Nanobody design against an ArnR1-like winged helix-turn-helix domain: a review of the interface, step by step

Target, ArnR1-like winged helix-turn-helix domain-containing protein from Thermoprotei archaeon: MKKRSAYDIYADVLKVVKALGYASITKISYGAELPVDRAKKAVNVLLRAGLLEKRVKGGRVFYTVTGRGLEYLEIYFKLKEYLKNVEKSTSNQY
Starting binder, a nanobody of 114 residues: DVQLQESGGGLVQAGGSLRLSCAASGSFDDFFNAGWWRQAPGKEREFVARILLRRITQLADSVKGRFTISIDSAENTLALQMNRLKPEDTAVYYCFAENIKTYWGQGTQVTVSS

A model of the two together, with the target as the first chain:
Amino acid sequence: MKKRSAYDIYADVLKVVKALGYASITKISYGAELPVDRAKKAVNVLLRAGLLEKRVKGGRVFYTVTGRGLEYLEIYFKLKEYLKNVEKSTSNQY
Amino acid sequence: DVQLQESGGGLVQAGGSLRLSCAASGSFDDFFNAGWWRQAPGKEREFVARILLRRITQLADSVKGRFTISIDSAENTLALQMNRLKPEDTAVYYCFAENIKTYWGQGTQVTVSS
């Protein structure tokens, strides 16, 4: 399991939900490479921050990305762009 | 800007197979969502298949059991294996890849004759 910051984990959760449109905790757990308990904690943070929205359909719980969640992903990608060359420069130190 | 280029299209008999490939000017590791859509003449573009975060595979109901999607990291290509082709699979097939925005290829024609 790859070590990720909390911000990386939130981005991965949002990516899964955005691409699927609607996602259950099981799909989030698998797609974001998180144990179910960790996926639930991340989803709770994102719900409280207004980045995800909970939906119930046919007695099943799933989640959708809000407009604020999409803004998070845009900012996240921009931040990762700034650091992109630093990661590659460690491999090119010779 | 990312450039995507499809290849492998062509004319095939019903029941036959084709393998489409999509090459990216960047690494497919940079995209969290990649896949294929198609558009038949006079119809809206429709979803075919995608891979999400290199873990979740989705296929349209109309192609399940016949099509397989994969990413070859060594060759840096996205592939769509199409088996048991039917005339209704005739369309222009477009590769897509998504990060901050969605990039599209120019499309490759697949024609399935009866």

The site lies mostly on helices of the target. D12, K15, V16, K18, A19 and L20 form one stretch, Y30 and G31 a second, and F77, E81 and K84 a third, with E33 in a nearby loop. It mixes small or greasy surface (V16, A19, L20, F77) with positive lysines and a few acids. The nanobody meets it with its three binding loops, CDR1, CDR2 and CDR3, and is numbered sequentially along the chain shown, not by an antibody scheme. Every structure and every outcome described here was computed; none was measured in a laboratory. Each step was judged against the working design, meaning the best design up to that point.

1. The first mutation was F to R at position 32, in CDR1. In the starting design, F32 lay against the target's K15 and F77. The modelled interface deteriorated severely, and the starting design remained the working design. R32 could not be placed reliably, so its new contacts are unknown. The likely problem is the loss of an aromatic side chain beside F77, made worse by a positive charge arriving near K15.

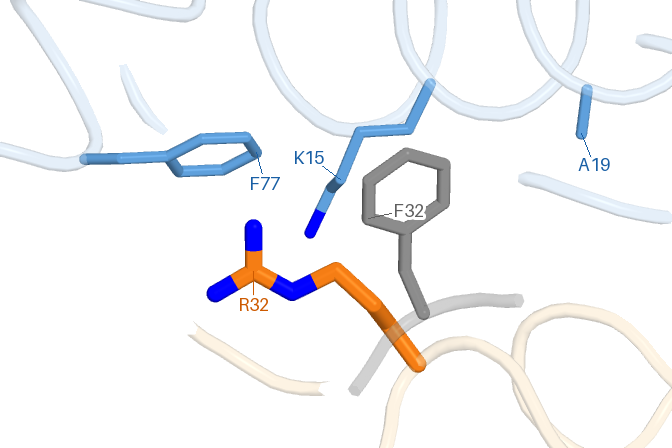
F to R at position 32, with the old side chain in gray, the new one in orange and the target's K15, A19 and F77 in blue. Only one of the repeated predictions is pictured each time, with dashes for its possible hydrogen bonds; the discussion ignores those that don't recur across predictions.

2. Two mutations were made together: F to E at position 32 and L to K at position 53, in CDR2. F32 touched K15 and F77 on the target, while L53 covered K15 and V16. By the score the pair was far inferior, and the working design stood. Neither new side chain had a dependable position in the model. Both mutations put a charge where a hydrophobic side chain had been, which probably hurt, though the two effects cannot be separated.

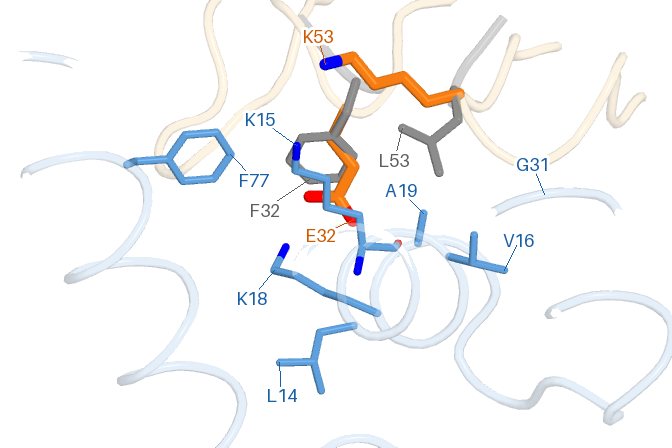
F to E at position 32 and L to K at position 53, laid onto the earlier design's pose, near the target's K15, V16, K18 and F77.

3. This step paired F to Y at position 32 with L to M at position 52, in CDR2. F32 had the same contacts as before, and L52 sat on the target's A19 and L20. Predicted affinity fell, plainly but less drastically than in the first two steps, and the working design was kept. The model was unsure of both new side chains. Both mutations are conservative, and nothing in the contacts shows which one was responsible.

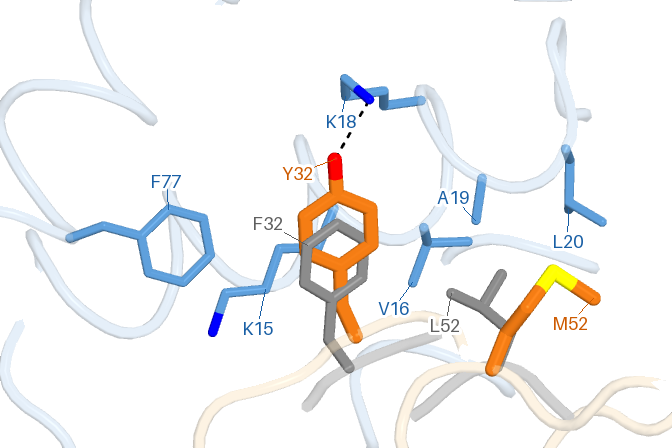
F to Y at position 32 and L to M at position 52, near the target's K15, A19, L20 and F77.

4. Position 56, in CDR2, went from I to G. I56 had rested against the target's Y30 and G31. The modelled interface improved, and this became the working design. G56 itself made no lasting contact, and R50 and R55 each lost one, to A19 and to the backbone of Y30. In exchange, N33 now touched A19, and I100 reached L73 and made a hydrogen bond from its own backbone to K18. A small shift of the binder may explain the gain, but the contacts do not settle it.

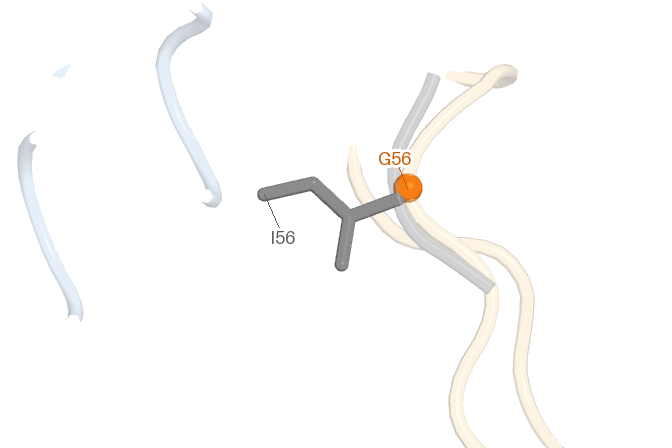
I to G at position 56, with the old binder laid onto the new pose; no target residue is close enough to be drawn.

5. Here L became Y at position 53 and N became D at position 99, in CDR3. In the working design L53 covered the target's D12, K15 and V16, and N99 lay against F77. Computed binding went down sharply, so the design from step 4 was retained. Neither Y53 nor D99 was modelled with confidence. One plausible contributor is D99, which would bring a negative charge up to the aromatic ring of F77.

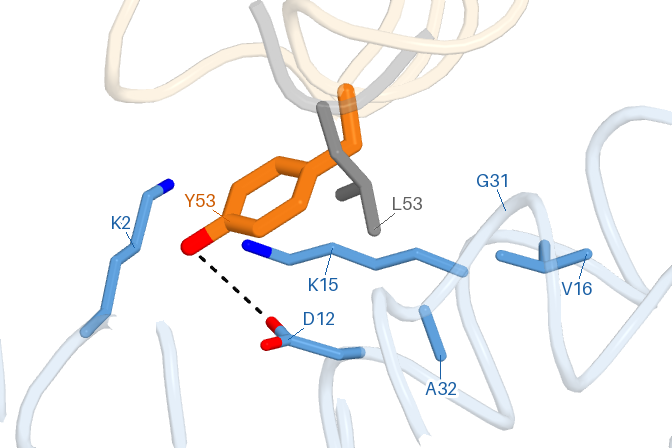
L to Y at position 53, near the target's D12, K15, V16 and G31.

6. Three mutations came at once: L to Y at position 52, L to I at position 53 and I to P at position 100, in CDR3. L52 touched V16 and A19 on the target, and L53 touched D12, K15 and V16. I100 lay on L73, E74 and F77 and held K18 through its backbone. The triple mutant was much inferior by the score and was dropped. None of the three new residues had a trustworthy pose. The bulk of Y52 over the small A19 may have been part of the trouble, but no single mutation can be blamed.

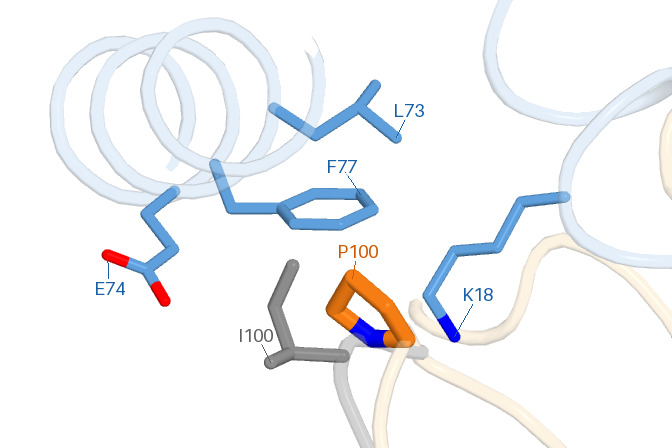
I to P at position 100, laid onto the earlier design's pose, near the target's K18, L73, E74 and F77.

7. N to M at position 33, in CDR1, was combined with L to F at position 53 and N to T at position 99. The old residues touched A19 (N33), D12, K15 and V16 (L53), and F77 (N99). Predicted affinity dropped by a wide margin, leaving the working design in place. The new side chains could not be located with any certainty. The contacts offer no explanation, and the three mutations cannot be told apart.

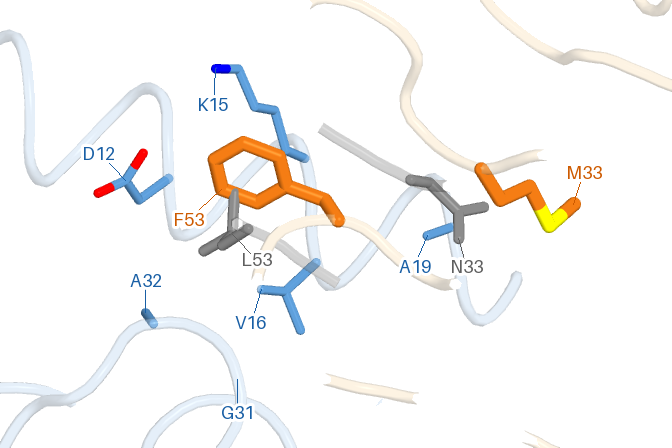
N to M at position 33 and L to F at position 53, near the target's D12, K15, V16 and A19.

8. The mutations were L to I at position 53, N to H at position 99 and I to G at position 100. L53 still covered D12, K15 and V16, N99 met F77, and I100 combined its packing on L73, E74 and F77 with the backbone hydrogen bond to K18. The modelled interface became far worse, and the working design did not change. Again the new residues had no reliable placement. G100 has no side chain to offer the greasy surface around F77 and L73, a probable cost within the combination.

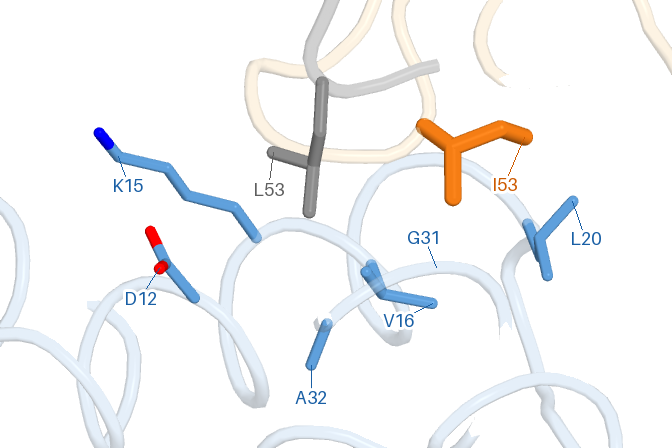
L to I at position 53, near the target's D12, K15, V16 and L20.

9. F to D at position 32, R to N at position 55, in CDR2, and N to F at position 99 were tried together. F32 touched the target's K15, K18, A19 and F77, R55 formed a salt bridge with E33, and N99 lay on F77. Computed binding fell heavily, and the mutations were not carried forward. The poses of all three replacements were doubtful. N55 carries no charge and so cannot keep the salt bridge with E33, which likely contributed, although D32 and F99 came with it.

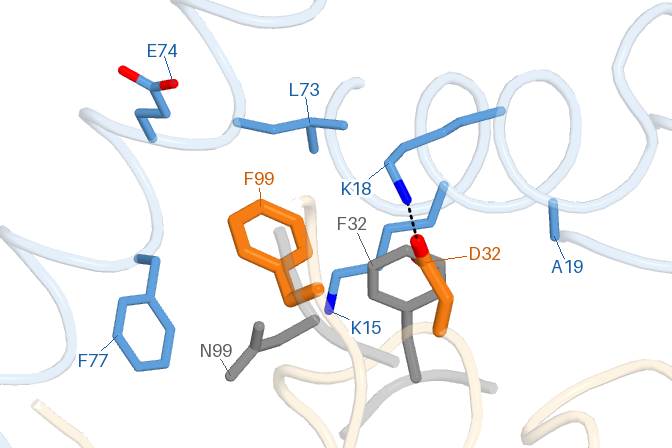
F to D at position 32 and N to F at position 99, near the target's K15, K18, A19 and F77.

10. L became M at position 53, while position 56 went from G back to I. L53 covered D12, K15 and V16; G56 had no lasting contact. By the score the result was far superior, and it became the working design. M53 kept all three of its predecessor's contacts, and I56 lay on Y30 again. R55's side chain gained hydrogen bonds to the backbones of Y30 and G31, whereas I100 gave up K18, L73 and E74. The returned hydrophobic side chain at 56 may have helped, yet its removal had also scored well in step 4, so the benefit probably depends on its surroundings. M53's share is unknown.

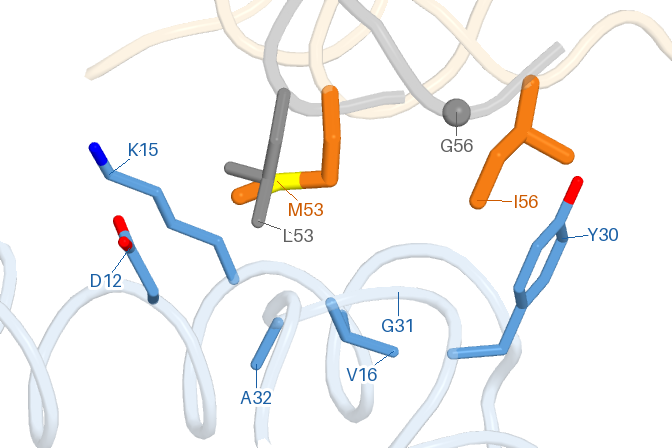
L to M at position 53 and G to I at position 56, near the target's D12, K15, V16 and Y30.

11. N to G at position 99 was tested alone. N99 had been resting on the target's F77. The score hardly moved, and the working design was left as it was. G99 only grazed F77. Losing most of this contact cost almost nothing, which suggests that N99 contributed little there.

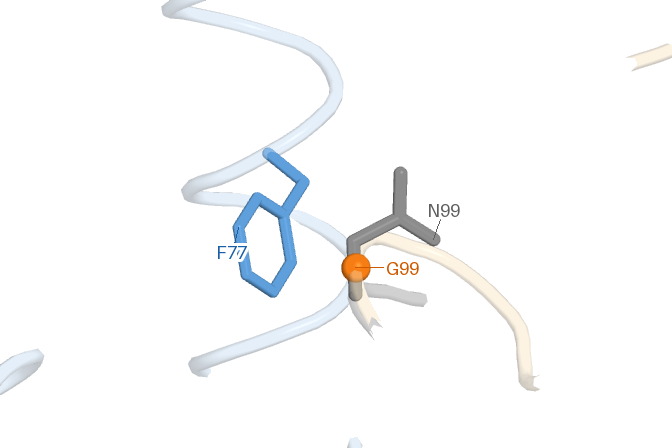
N to G at position 99, near the target's F77.

12. This step joined F to L at position 32, I to L at position 56 and N to Y at position 99. F32 touched K15 and F77, I56 touched Y30, and N99 touched F77. The modelled interface deteriorated greatly, and the working design held. No new side chain was placed with confidence. L32 is hydrophobic but not aromatic, so the lost ring beside F77 may matter here, though the other two mutations could share the blame.

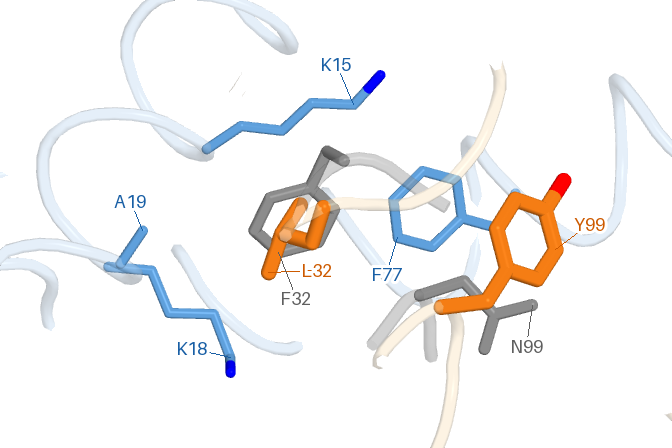
F to L at position 32 and N to Y at position 99, near the target's K15, K18, A19 and F77.

13. E to T at position 98, in CDR3, was made by itself. E98 had formed a salt bridge with the target's K18. Predicted affinity fell steeply, and the mutation was discarded. T98 had no lasting contact with the target. R55 now packed on Y30 and I56 on G31, but R55 lost its hydrogen bond to the backbone of G31. The simplest inference is that K18 needs a negative partner, which T cannot provide.

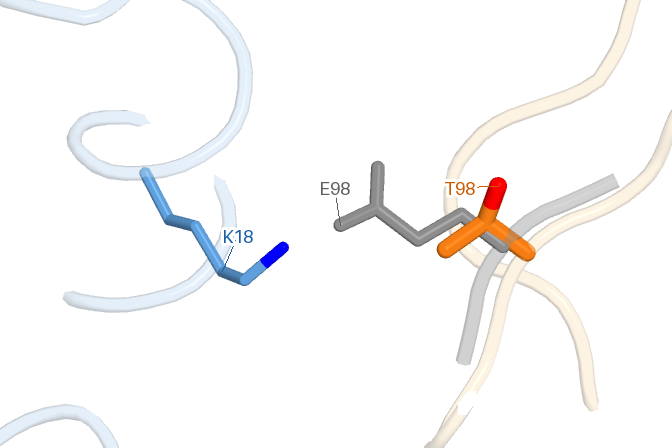
E to T at position 98, near the target's K18.

14. F to Y at position 32, L to I at position 52 and N to G at position 99 were combined. F32 lay on K15 and F77, L52 on A19 and L20, and N99 on F77. The modelled interface was superior, and this became the working design. Y32 kept K15 and F77, added A19 and formed a hydrogen bond with K18. I52 held the same two residues as L52, and G99 again just brushed F77. M53 now reached G31, and R55 traded its bond to G31's backbone for more contact with Y30. Since N99G alone had been neutral, the gain probably came from Y32, I52 or both; Y32's hydroxyl, which lets an aromatic side chain also bond to K18, is one likely reason.

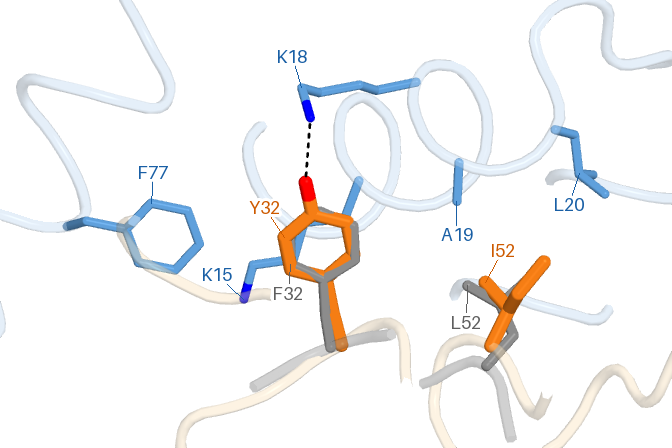
F to Y at position 32 and L to I at position 52, near the target's K15, K18, A19, L20 and F77.

15. Y went back to F at position 32, together with E to R at position 98. Y32 packed on K15, A19 and F77 and bonded to K18, which also formed the salt bridge with E98. Computed binding went down drastically, and the working design was kept. F32 still lay on K15 and F77, and also on K18 and L73, but R98 found no steady partner. R98 has the same charge as K18, so repulsion in place of attraction is the likely cause; the share of Y32F is unclear.

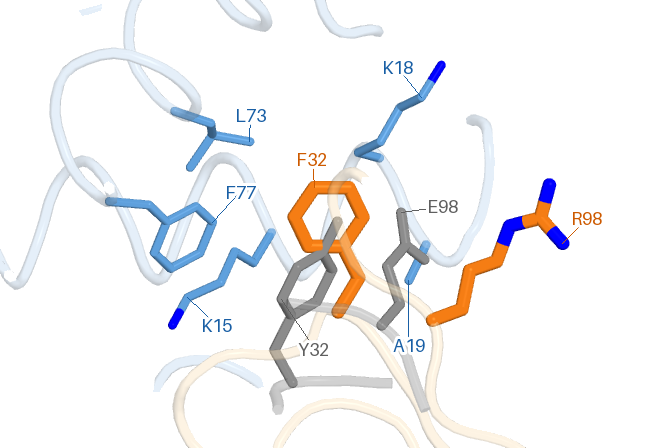
Y to F at position 32 and E to R at position 98, near the target's K15, K18, A19 and F77.

16. D to T at position 30, in CDR1, was paired with I to Y at position 100. D30 formed a salt bridge with the target's K84, and I100 lay on F77. The score stayed about level, so the working design was not replaced. T30 made no steady contact, while Y100 still covered F77. Either the salt bridge with K84 adds little, or Y100 made up for its loss; the pair does not tell which.

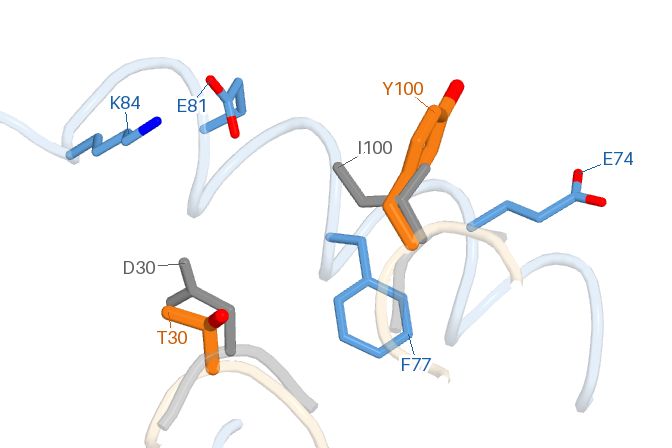
D to T at position 30 and I to Y at position 100, near the target's F77, E81 and K84.

The best design overall was the one from step 14. It differs from the start by F32Y, L52I, L53M and N99G, and was far superior to it by the score, with a confidently modelled interface.

Final binder: DVQLQESGGGLVQAGGSLRLSCAASGSFDDFYNAGWWRQAPGKEREFVARIIMRRITQLADSVKGRFTISIDSAENTLALQMNRLKPEDTAVYYCFAEGIKTYWGQGTQVTVSS

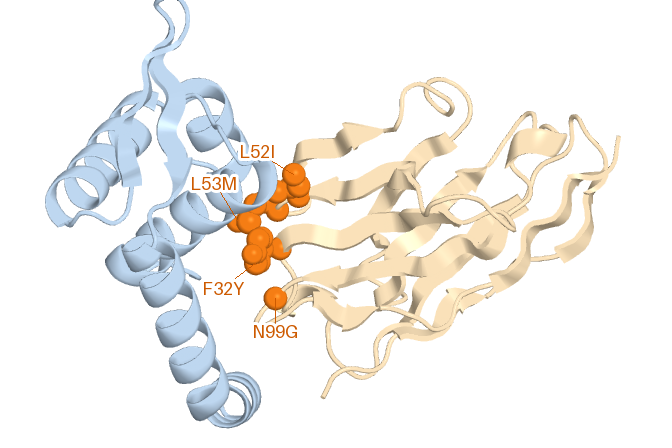
The whole final complex, with the target in pale blue, the binder in pale orange and the side chains that differ from the start as orange spheres.

What this target wants from a binder, as far as the predictions go, is a greasy center held by well-placed charges. At position 32 they favor an aromatic side chain over K15 and F77: R alone failed badly, and E, D and L failed in combinations. Y32 adds a bond to K18, but it did well only alongside I52 and G99, not with M52. Position 98 has the clearest demand, a negative charge facing K18, since T alone and R in a pair were both far worse. R55 is worth keeping for E33 and the backbone of Y30, although its one replacement was tested only in company.

In the middle of CDR2, the predictions favor medium-sized hydrophobic side chains: I at 52 over A19 and L20, and M at 53 over D12, K15 and V16. Aromatic residues at either place, or K at 53, appeared only in failed combinations. Position 56 depends on context, with G and I each doing well in a different setting. Position 100 suits a side chain that covers F77, either I or Y, while G and P went down with other mutations. Position 99 can be as small as G, and D30 looks useful but not proven. The main things to avoid are losing the negative charge at 98, putting a charge at 32, and changing several central contacts at once, which usually failed and left the cause hidden.